Interviewer: Which surface of the target, an RNA-binding protein from Piscirickettsiaceae, does this nanobody cover? Here are the starting sequences.

Target: MALTIQQKKALRGLAHHLNPVIQIGAKGVTDALMDELNSTLDHHELIKIRINEGDREERKAIIEAVVNATGAELVQSIGKVFVLFRRNPEKKDSDFAQLR

Nanobody: QVQLVESGGGLVQAGDSLRLSCAASGLTFSDYIMGWFRQAPGREREFVASINGDGSDTYGTDSVKGRFAISRDNAKNTMYLQMNSLKPEDTAVYYCAALEASTEVPQPLYWGQGTQVTVSS

Computed backbone of the complex, before any changes:
């Protein structure tokens, strides 16, 4: 289910203060990165990621590939960082449910 | 057992000020990003302001910019929202929220029960 505008604004407000927990290096989108992304999204649902390499267009392409491959919602993208949200249906009611 | 308890709401006139408090217990307060949200009847809960663990960085939504200030006192496990120049559109139930910033533990998002703020013209 797609996030509403207010839900994205709420997630951005919380994510503003998060530190990146995953960094994407020169190898780009690898199988190891995808395993790490999926595991981290399952545990935390809202995460910040830093892209260390590439110009603006290369970073945009990486973000699109990651979003498509994870099925996560893109909450925010500013500079070298972007924020993903993906609810884990295996958790008890998501802690973010009240934002709906 | 985490608890977040808001206080300081009330009925005021447009142009008045209020200070909301959120007292936290059952957590290591400085590990938490804290936030204020509000919900008017028939509307979605919306973000107001947030503050990082040590209080060094704050962020606020555009509609309250320059009027509301978020702060925290980690020695008292309390977050504050100073609301100045209140307008009728600020009328809502105000909720505090806590989000653990750690990436090694599932990140629960905790909520308080809310405090009513009513601003009459």
């Amino acid at each position: 289910m797609a996030l509403t505008i207010q839900q994205k604004k709420a997630l951005r407000g919380l994510a503003h203060h998060l530190n990146p927990v995953i960094q994407i290096g020169a190898k780009g989108v690898t199988d190891a990165l995808m395993d790490e992304l999926n595991s981290t999204l399952d545990h935390h649902e809202l995460i910040k990621i830093r892209i260390n390499e590439g110009d603006r267009e290369e970073r945009k392409a990486i973000i699109e590939a990651v979003v498509n491959a994870t099925g996560a919602e893109l909450v925010q993208s500013i500079g070298k960082v972007f924020v993903l949200f993906r609810r884990n249906p295996e958790k008890k009611d998501s802690d973010f449910a009240q934002l709906r | 057992q985490v608890q977040l308890v808001e206080s300081g709401g009330g009925l005021v006139q447009a142009g008045d000020s209020l200070r909301l408090s959120c007292a936290a217990s059952g957590l290591t307060f400085s590990d938490y990003i804290m936030g204020w949200f509000r919900q008017a009847p028939g509307r979605e809960r919306e973000f107001v302001a947030s503050i990082n663990g040590d209080g060094s960085d704050t962020y606020g939504t555009d509609s309250v910019k320059g009027r509301f200030a978020i702060s925290r006192d980690n020695a008292k496990n309390t977050m504050y929202l100073q609301m100045n120049s209140l307008k009728p559109e600020d009328t809502a139930v105000y909720y505090c929220a806590a989000l653990e910033a750690s990436t090694e533990v599932p990140q629960p998002l905790y909520w308080g029960q809310g405090t009513q703020v009513t601003v009459s013209s």

Designer: A largely helical face, including target G13, L14, H16 and H17, along with the region around H44 and the C-terminal helix. Every structure and binding outcome here is computed, not measured. Numbering runs sequentially along each chain, with no antibody scheme.

Interviewer: Does N52T/V105A make the nanobody a weaker binder?

Designer: Yes, it is predicted to be far weaker. In the parent, meaning the best design so far, CDR2's N52 rests against target H17, and the backbone of CDR3's V105 hydrogen-bonds to target H44. The variant finds no reliable pose, and either replacement could be responsible.

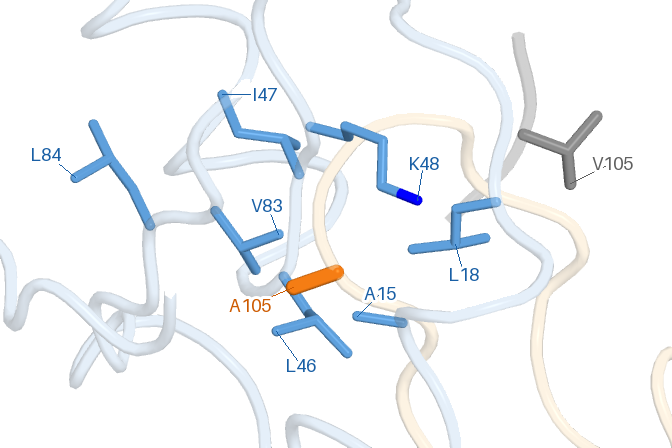
V105A overlaid on the parent's pose near target L18, L46 and I47, with the old side chain gray, the new one orange and target residues blue. The close-ups each come from a single predicted structure, whose polar contacts are dashed; a bond that most other predictions lack is treated as absent in the text.

Interviewer: If we swap in Y59R, does it hold on differently?

Designer: Yes, the predicted hold drops sharply. This CDR2 tyrosine lies against target G13 and H16, while arginine leaves the pose uncertain. Glycine exposes a flat patch of helix, which plausibly suits a ring better than a flexible, charged chain.

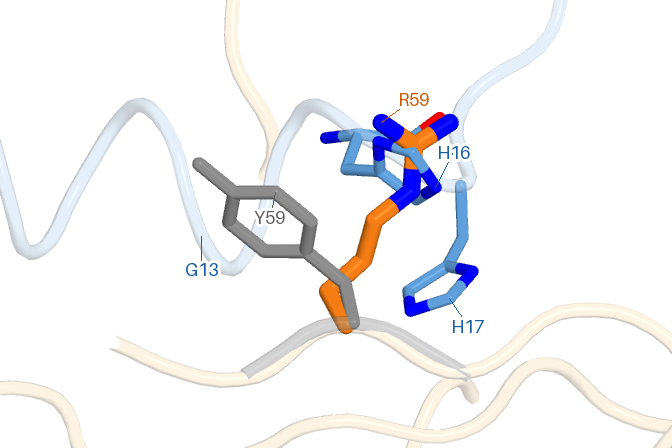
Y59R overlaid on the parent's pose, with target G13, H16 and H17.

Interviewer: Which binds more strongly, S50Y/D57E or the parent?

Designer: The parent, by a wide predicted margin. In CDR2, S50 hydrogen-bonds to target H17 and the G13 backbone, and D57 to H16 and H17. Both replacements are larger and may crowd the helix, but with no dependable pose I can't separate them.

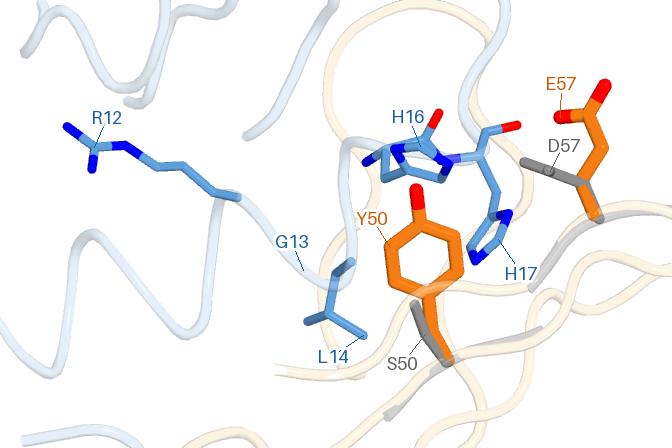
S50Y/D57E overlaid on the parent's pose, with target G13, H16 and H17.

Interviewer: Does Y59R/L109Y undermine what the parent does well?

Designer: Yes, severely, in the prediction. CDR3's L109 normally nestles against target L14, D95 and F96, and this variant has no settled placement. Y59R does that alone, so we learn little about L109Y.

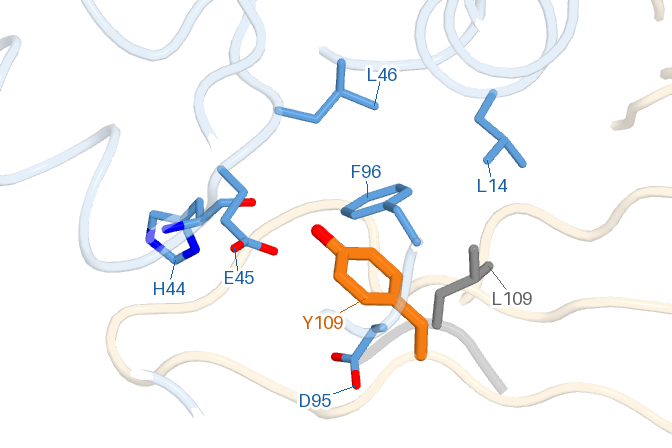
L109Y overlaid on the parent's pose, with target L14, D95 and F96.

Interviewer: Would D57S/Q107R weaken binding?

Designer: No, predicted binding is stronger, and this becomes the parent. Serine 57 gives up the hydrogen bonds to target H16 and H17. In CDR3, glutamine 107 contacts only target H44, whereas arginine also lies along L18 and hydrogen-bonds to the L46 backbone. Its longer reach may explain the gain, though neither replacement appears alone.

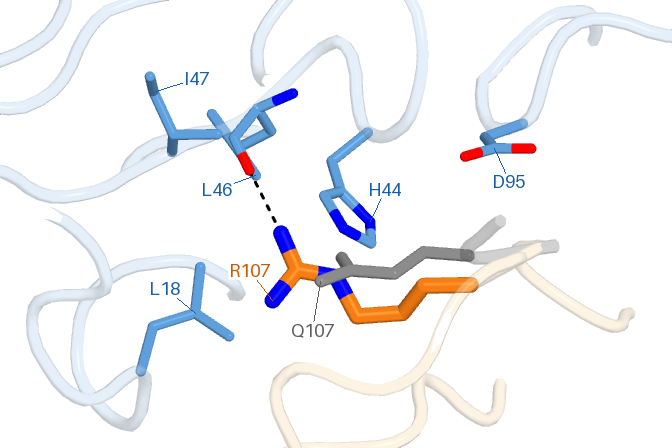
Q107R with target L18, H44 and L46.

Interviewer: With T58Y, does the hold change?

Designer: Yes, it is modelled as much weaker. CDR2's T58 only grazes target H16 and H17, yet tyrosine yields no trustworthy pose. Such faint contacts don't explain it; perhaps the ring disturbs the loop.

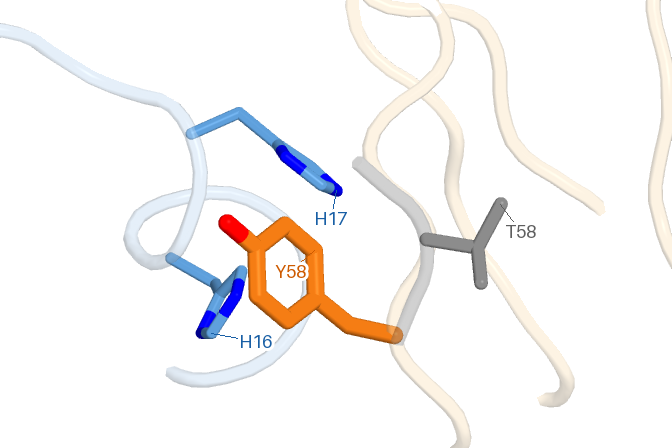
T58Y overlaid on the parent's pose, with target H16 and H17.

Interviewer: How does A101G rank against the parent?

Designer: The parent is predicted to bind more strongly. This CDR3 alanine brushes target L18, and glycine brushes N19 instead. Meanwhile, binder R107 loses its packing on target H44 and its bond to the L46 backbone. I infer that glycine loosens the loop that positions the arginine.

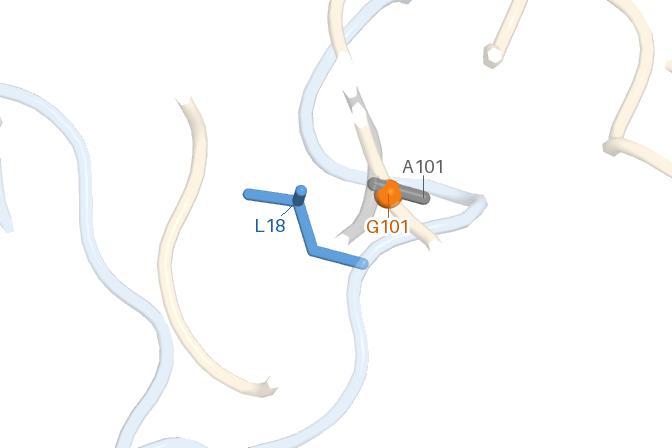
A101G with target L18.

Interviewer: Does T58W/Y59I undercut the parent?

Designer: Yes, expected binding falls steeply, with no convincing pose. The pair adds bulk at CDR2 position 58 and removes the ring covering target G13 and H16. Either could account for it.

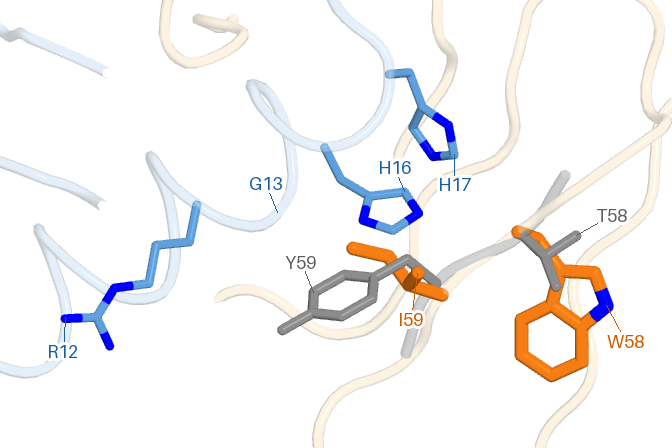
T58W/Y59I overlaid on the parent's pose, with target G13, H16 and H17.

Interviewer: Is the nanobody weaker with L109Y alone?

Designer: Yes, far weaker by prediction, and its placement is uncertain. Leucine fits against target L14, D95 and F96. That mostly hydrophobic spot may not accommodate a longer ring tipped with a hydroxyl.

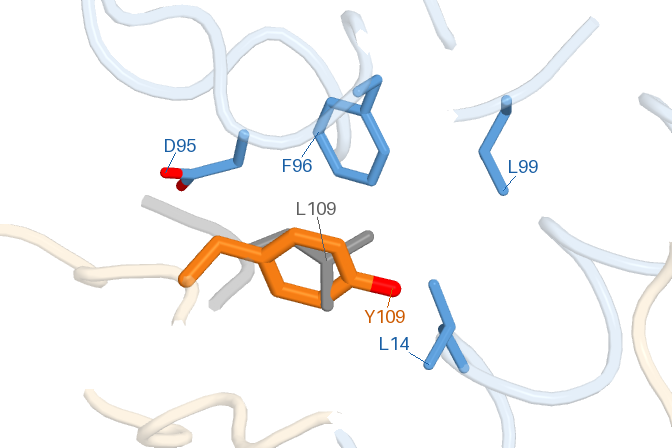
L109Y with target L14, D95 and F96.

Interviewer: Suppose we swap in T58S/V105A. Any difference?

Designer: Yes, it loses hold in the model. Binder position 58 goes from skimming target H16 and H17 to skimming only H17, and position 105 is marginal against H44 both before and after. Both lose a branched side chain, but the contacts offer no clear explanation.

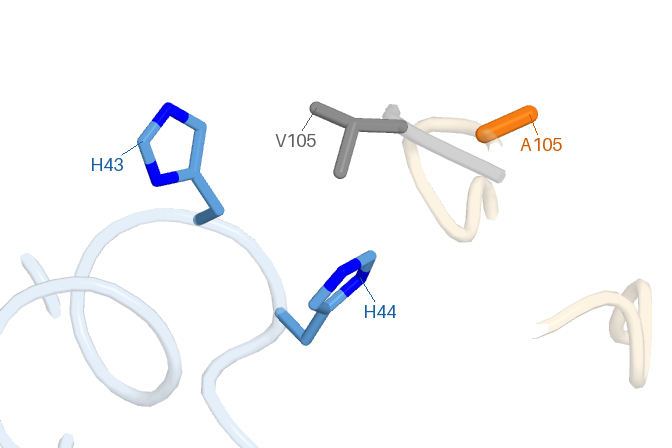
V105A with target H43 and H44.

Interviewer: Between I51Y and the parent, which binds better?

Designer: The parent is computed to be far stronger. CDR2's I51 hydrogen-bonds to target H17 through its backbone, and the variant has no reliable pose. Tyrosine has the same backbone atoms, so I suspect its bulk shifts them.

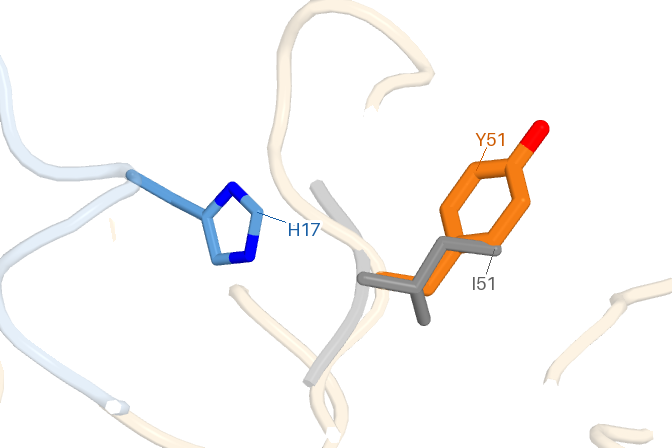
I51Y overlaid on the parent's pose, with target H17.

Interviewer: Does S50H undermine the parent?

Designer: Yes, the predicted loss is large, and the pose is unresolved. Histidine can form hydrogen bonds, but its ring probably cannot fit where serine meets target G13 and H17.

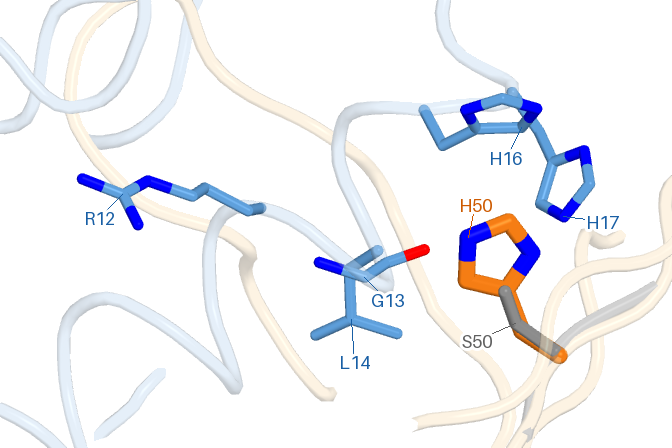
S50H overlaid on the parent's pose, with target G13, L14 and H17.

Interviewer: Might S50L make it a weaker binder?

Designer: Yes, much weaker in the model, with no credible placement. Leucine adds bulk and lacks serine's hydroxyl, so its side chain cannot bond to target H17 or the G13 backbone.

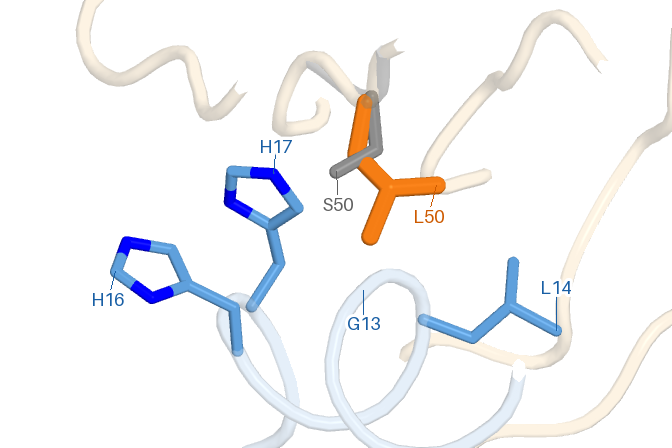
S50L overlaid on the parent's pose, with target G13, L14 and H17.

Interviewer: Does it hold differently with S50N?

Designer: Yes, the expected hold falls greatly, and no pose is secure. Asparagine is polar and only modestly larger. Taken with histidine and leucine, this suggests the space beside target G13 and H17 demands a very small side chain.

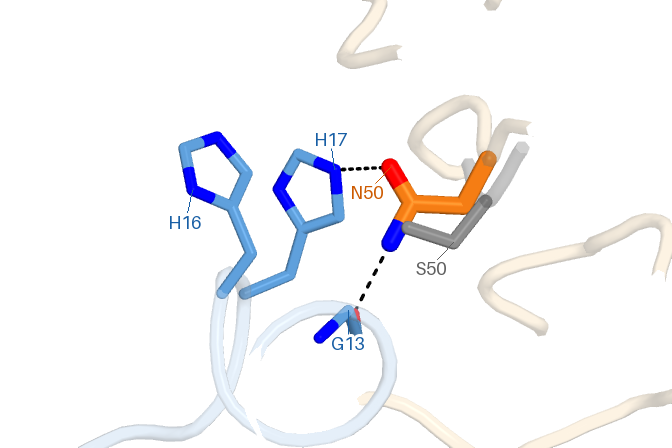
S50N with target G13, H16 and H17.

Interviewer: Rank P108K against the parent.

Designer: The variant is predicted to be stronger and becomes the parent. The CDR3 proline hardly reaches target D95. Lysine forms a salt bridge with it, rests on D93 and hydrogen-bonds to that residue's backbone, so positive charge seems to suit this acidic stretch. The loop may also settle differently: binder L99 now meets target L14, binder P106 meets target H43, and binder R107 gains a backbone-to-backbone bond with H43.

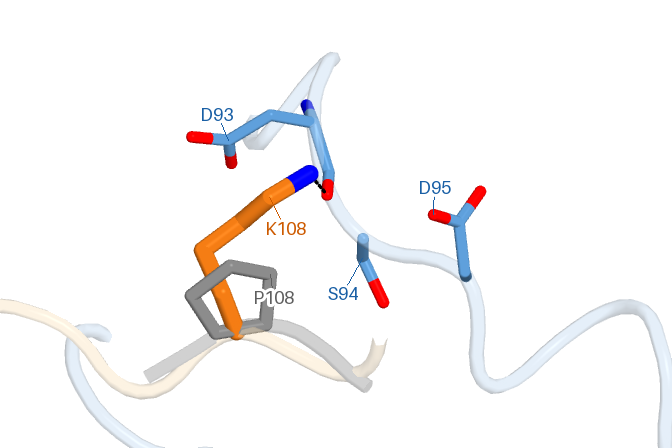
P108K with target D93, S94 and D95.

Interviewer: Does T103Y undermine that arrangement?

Designer: No, it builds on it in the prediction and becomes the parent. The CDR3 threonine contacts only target V21. Tyrosine lies against V21, H44 and I47, hydrogen-bonds to the N19 and K48 backbones, and bonds to H44 through its own backbone. A ring with a polar tip apparently suits this mix of hydrophobic surface and exposed backbone, even though binder K108 loses its salt bridge to target D95.

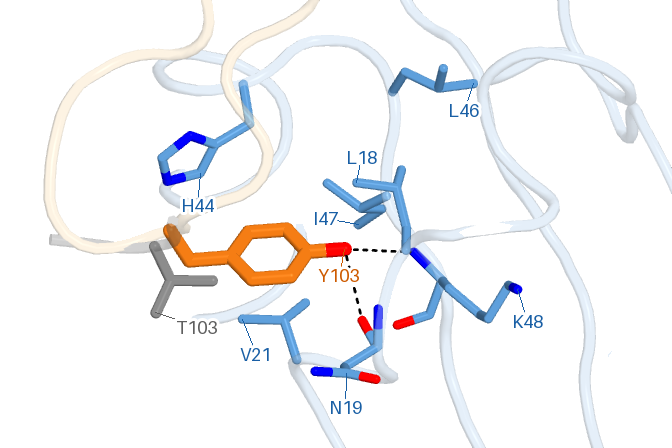
T103Y with target N19, V21, H44, I47 and K48.

Interviewer: Does T58N/P106G weaken binding?

Designer: Yes, predicted binding is far weaker. Binder position 58 still just grazes target H16 and H17. CDR3's P106 lightly touches target H43, H44 and K91, while glycine keeps no lasting contact. Binder V105 also loses its backbone bond to H44, and binder K108 its packing on target D93. A floppier CDR3 would fit those losses, but T58N may contribute.

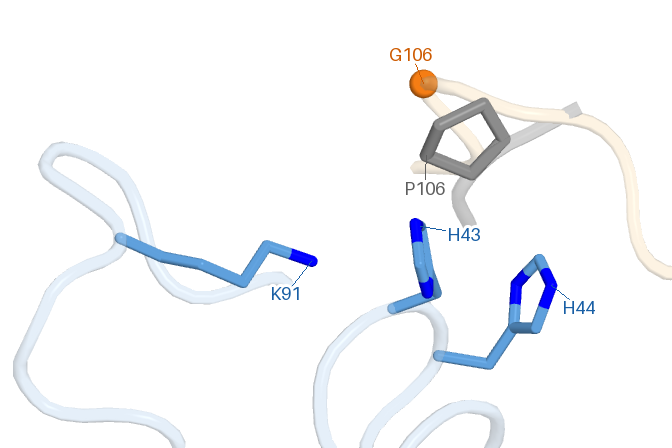
P106G with target H43, H44 and K91.

Interviewer: Which design is best overall?

Designer: The one carrying D57S/T103Y/Q107R/P108K. It is predicted to bind far better than the starting nanobody, with a confident interface in which binder K108 forms a salt bridge to target D93.

Final sequence: QVQLVESGGGLVQAGDSLRLSCAASGLTFSDYIMGWFRQAPGREREFVASINGDGSSTYGTDSVKGRFAISRDNAKNTMYLQMNSLKPEDTAVYYCAALEASYEVPRKLYWGQGTQVTVSS

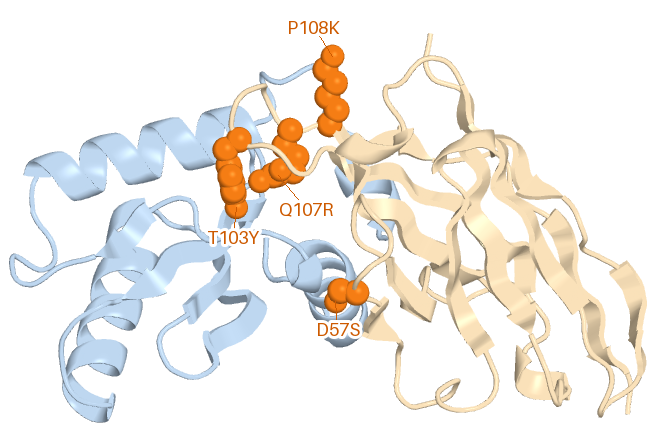
The whole final complex, with the target pale blue, the binder pale orange and side chains that differ from the start as orange spheres.

Interviewer: So what does this target want from a binder?

Designer: Against target G13, H16 and H17, the predictions favor keeping a small serine at binder position 50, isoleucine at 51 and a tyrosine ring at 59, while D57's hydrogen bonds appear dispensable. Binder L109 suits target L14 and F96, and framework residues F37, F47 and W111 supply further hydrophobic contact throughout.

In CDR3, they favor tyrosine at 103 against target V21 and I47, lysine at 108 beside the target's aspartates, and probably arginine at 107, reaching the target L46 backbone. They disfavor enlarging binder positions 50, 51, 58 or 109, and placing glycine at 101 or possibly 106, where loop shape seems to support the neighbors' contacts.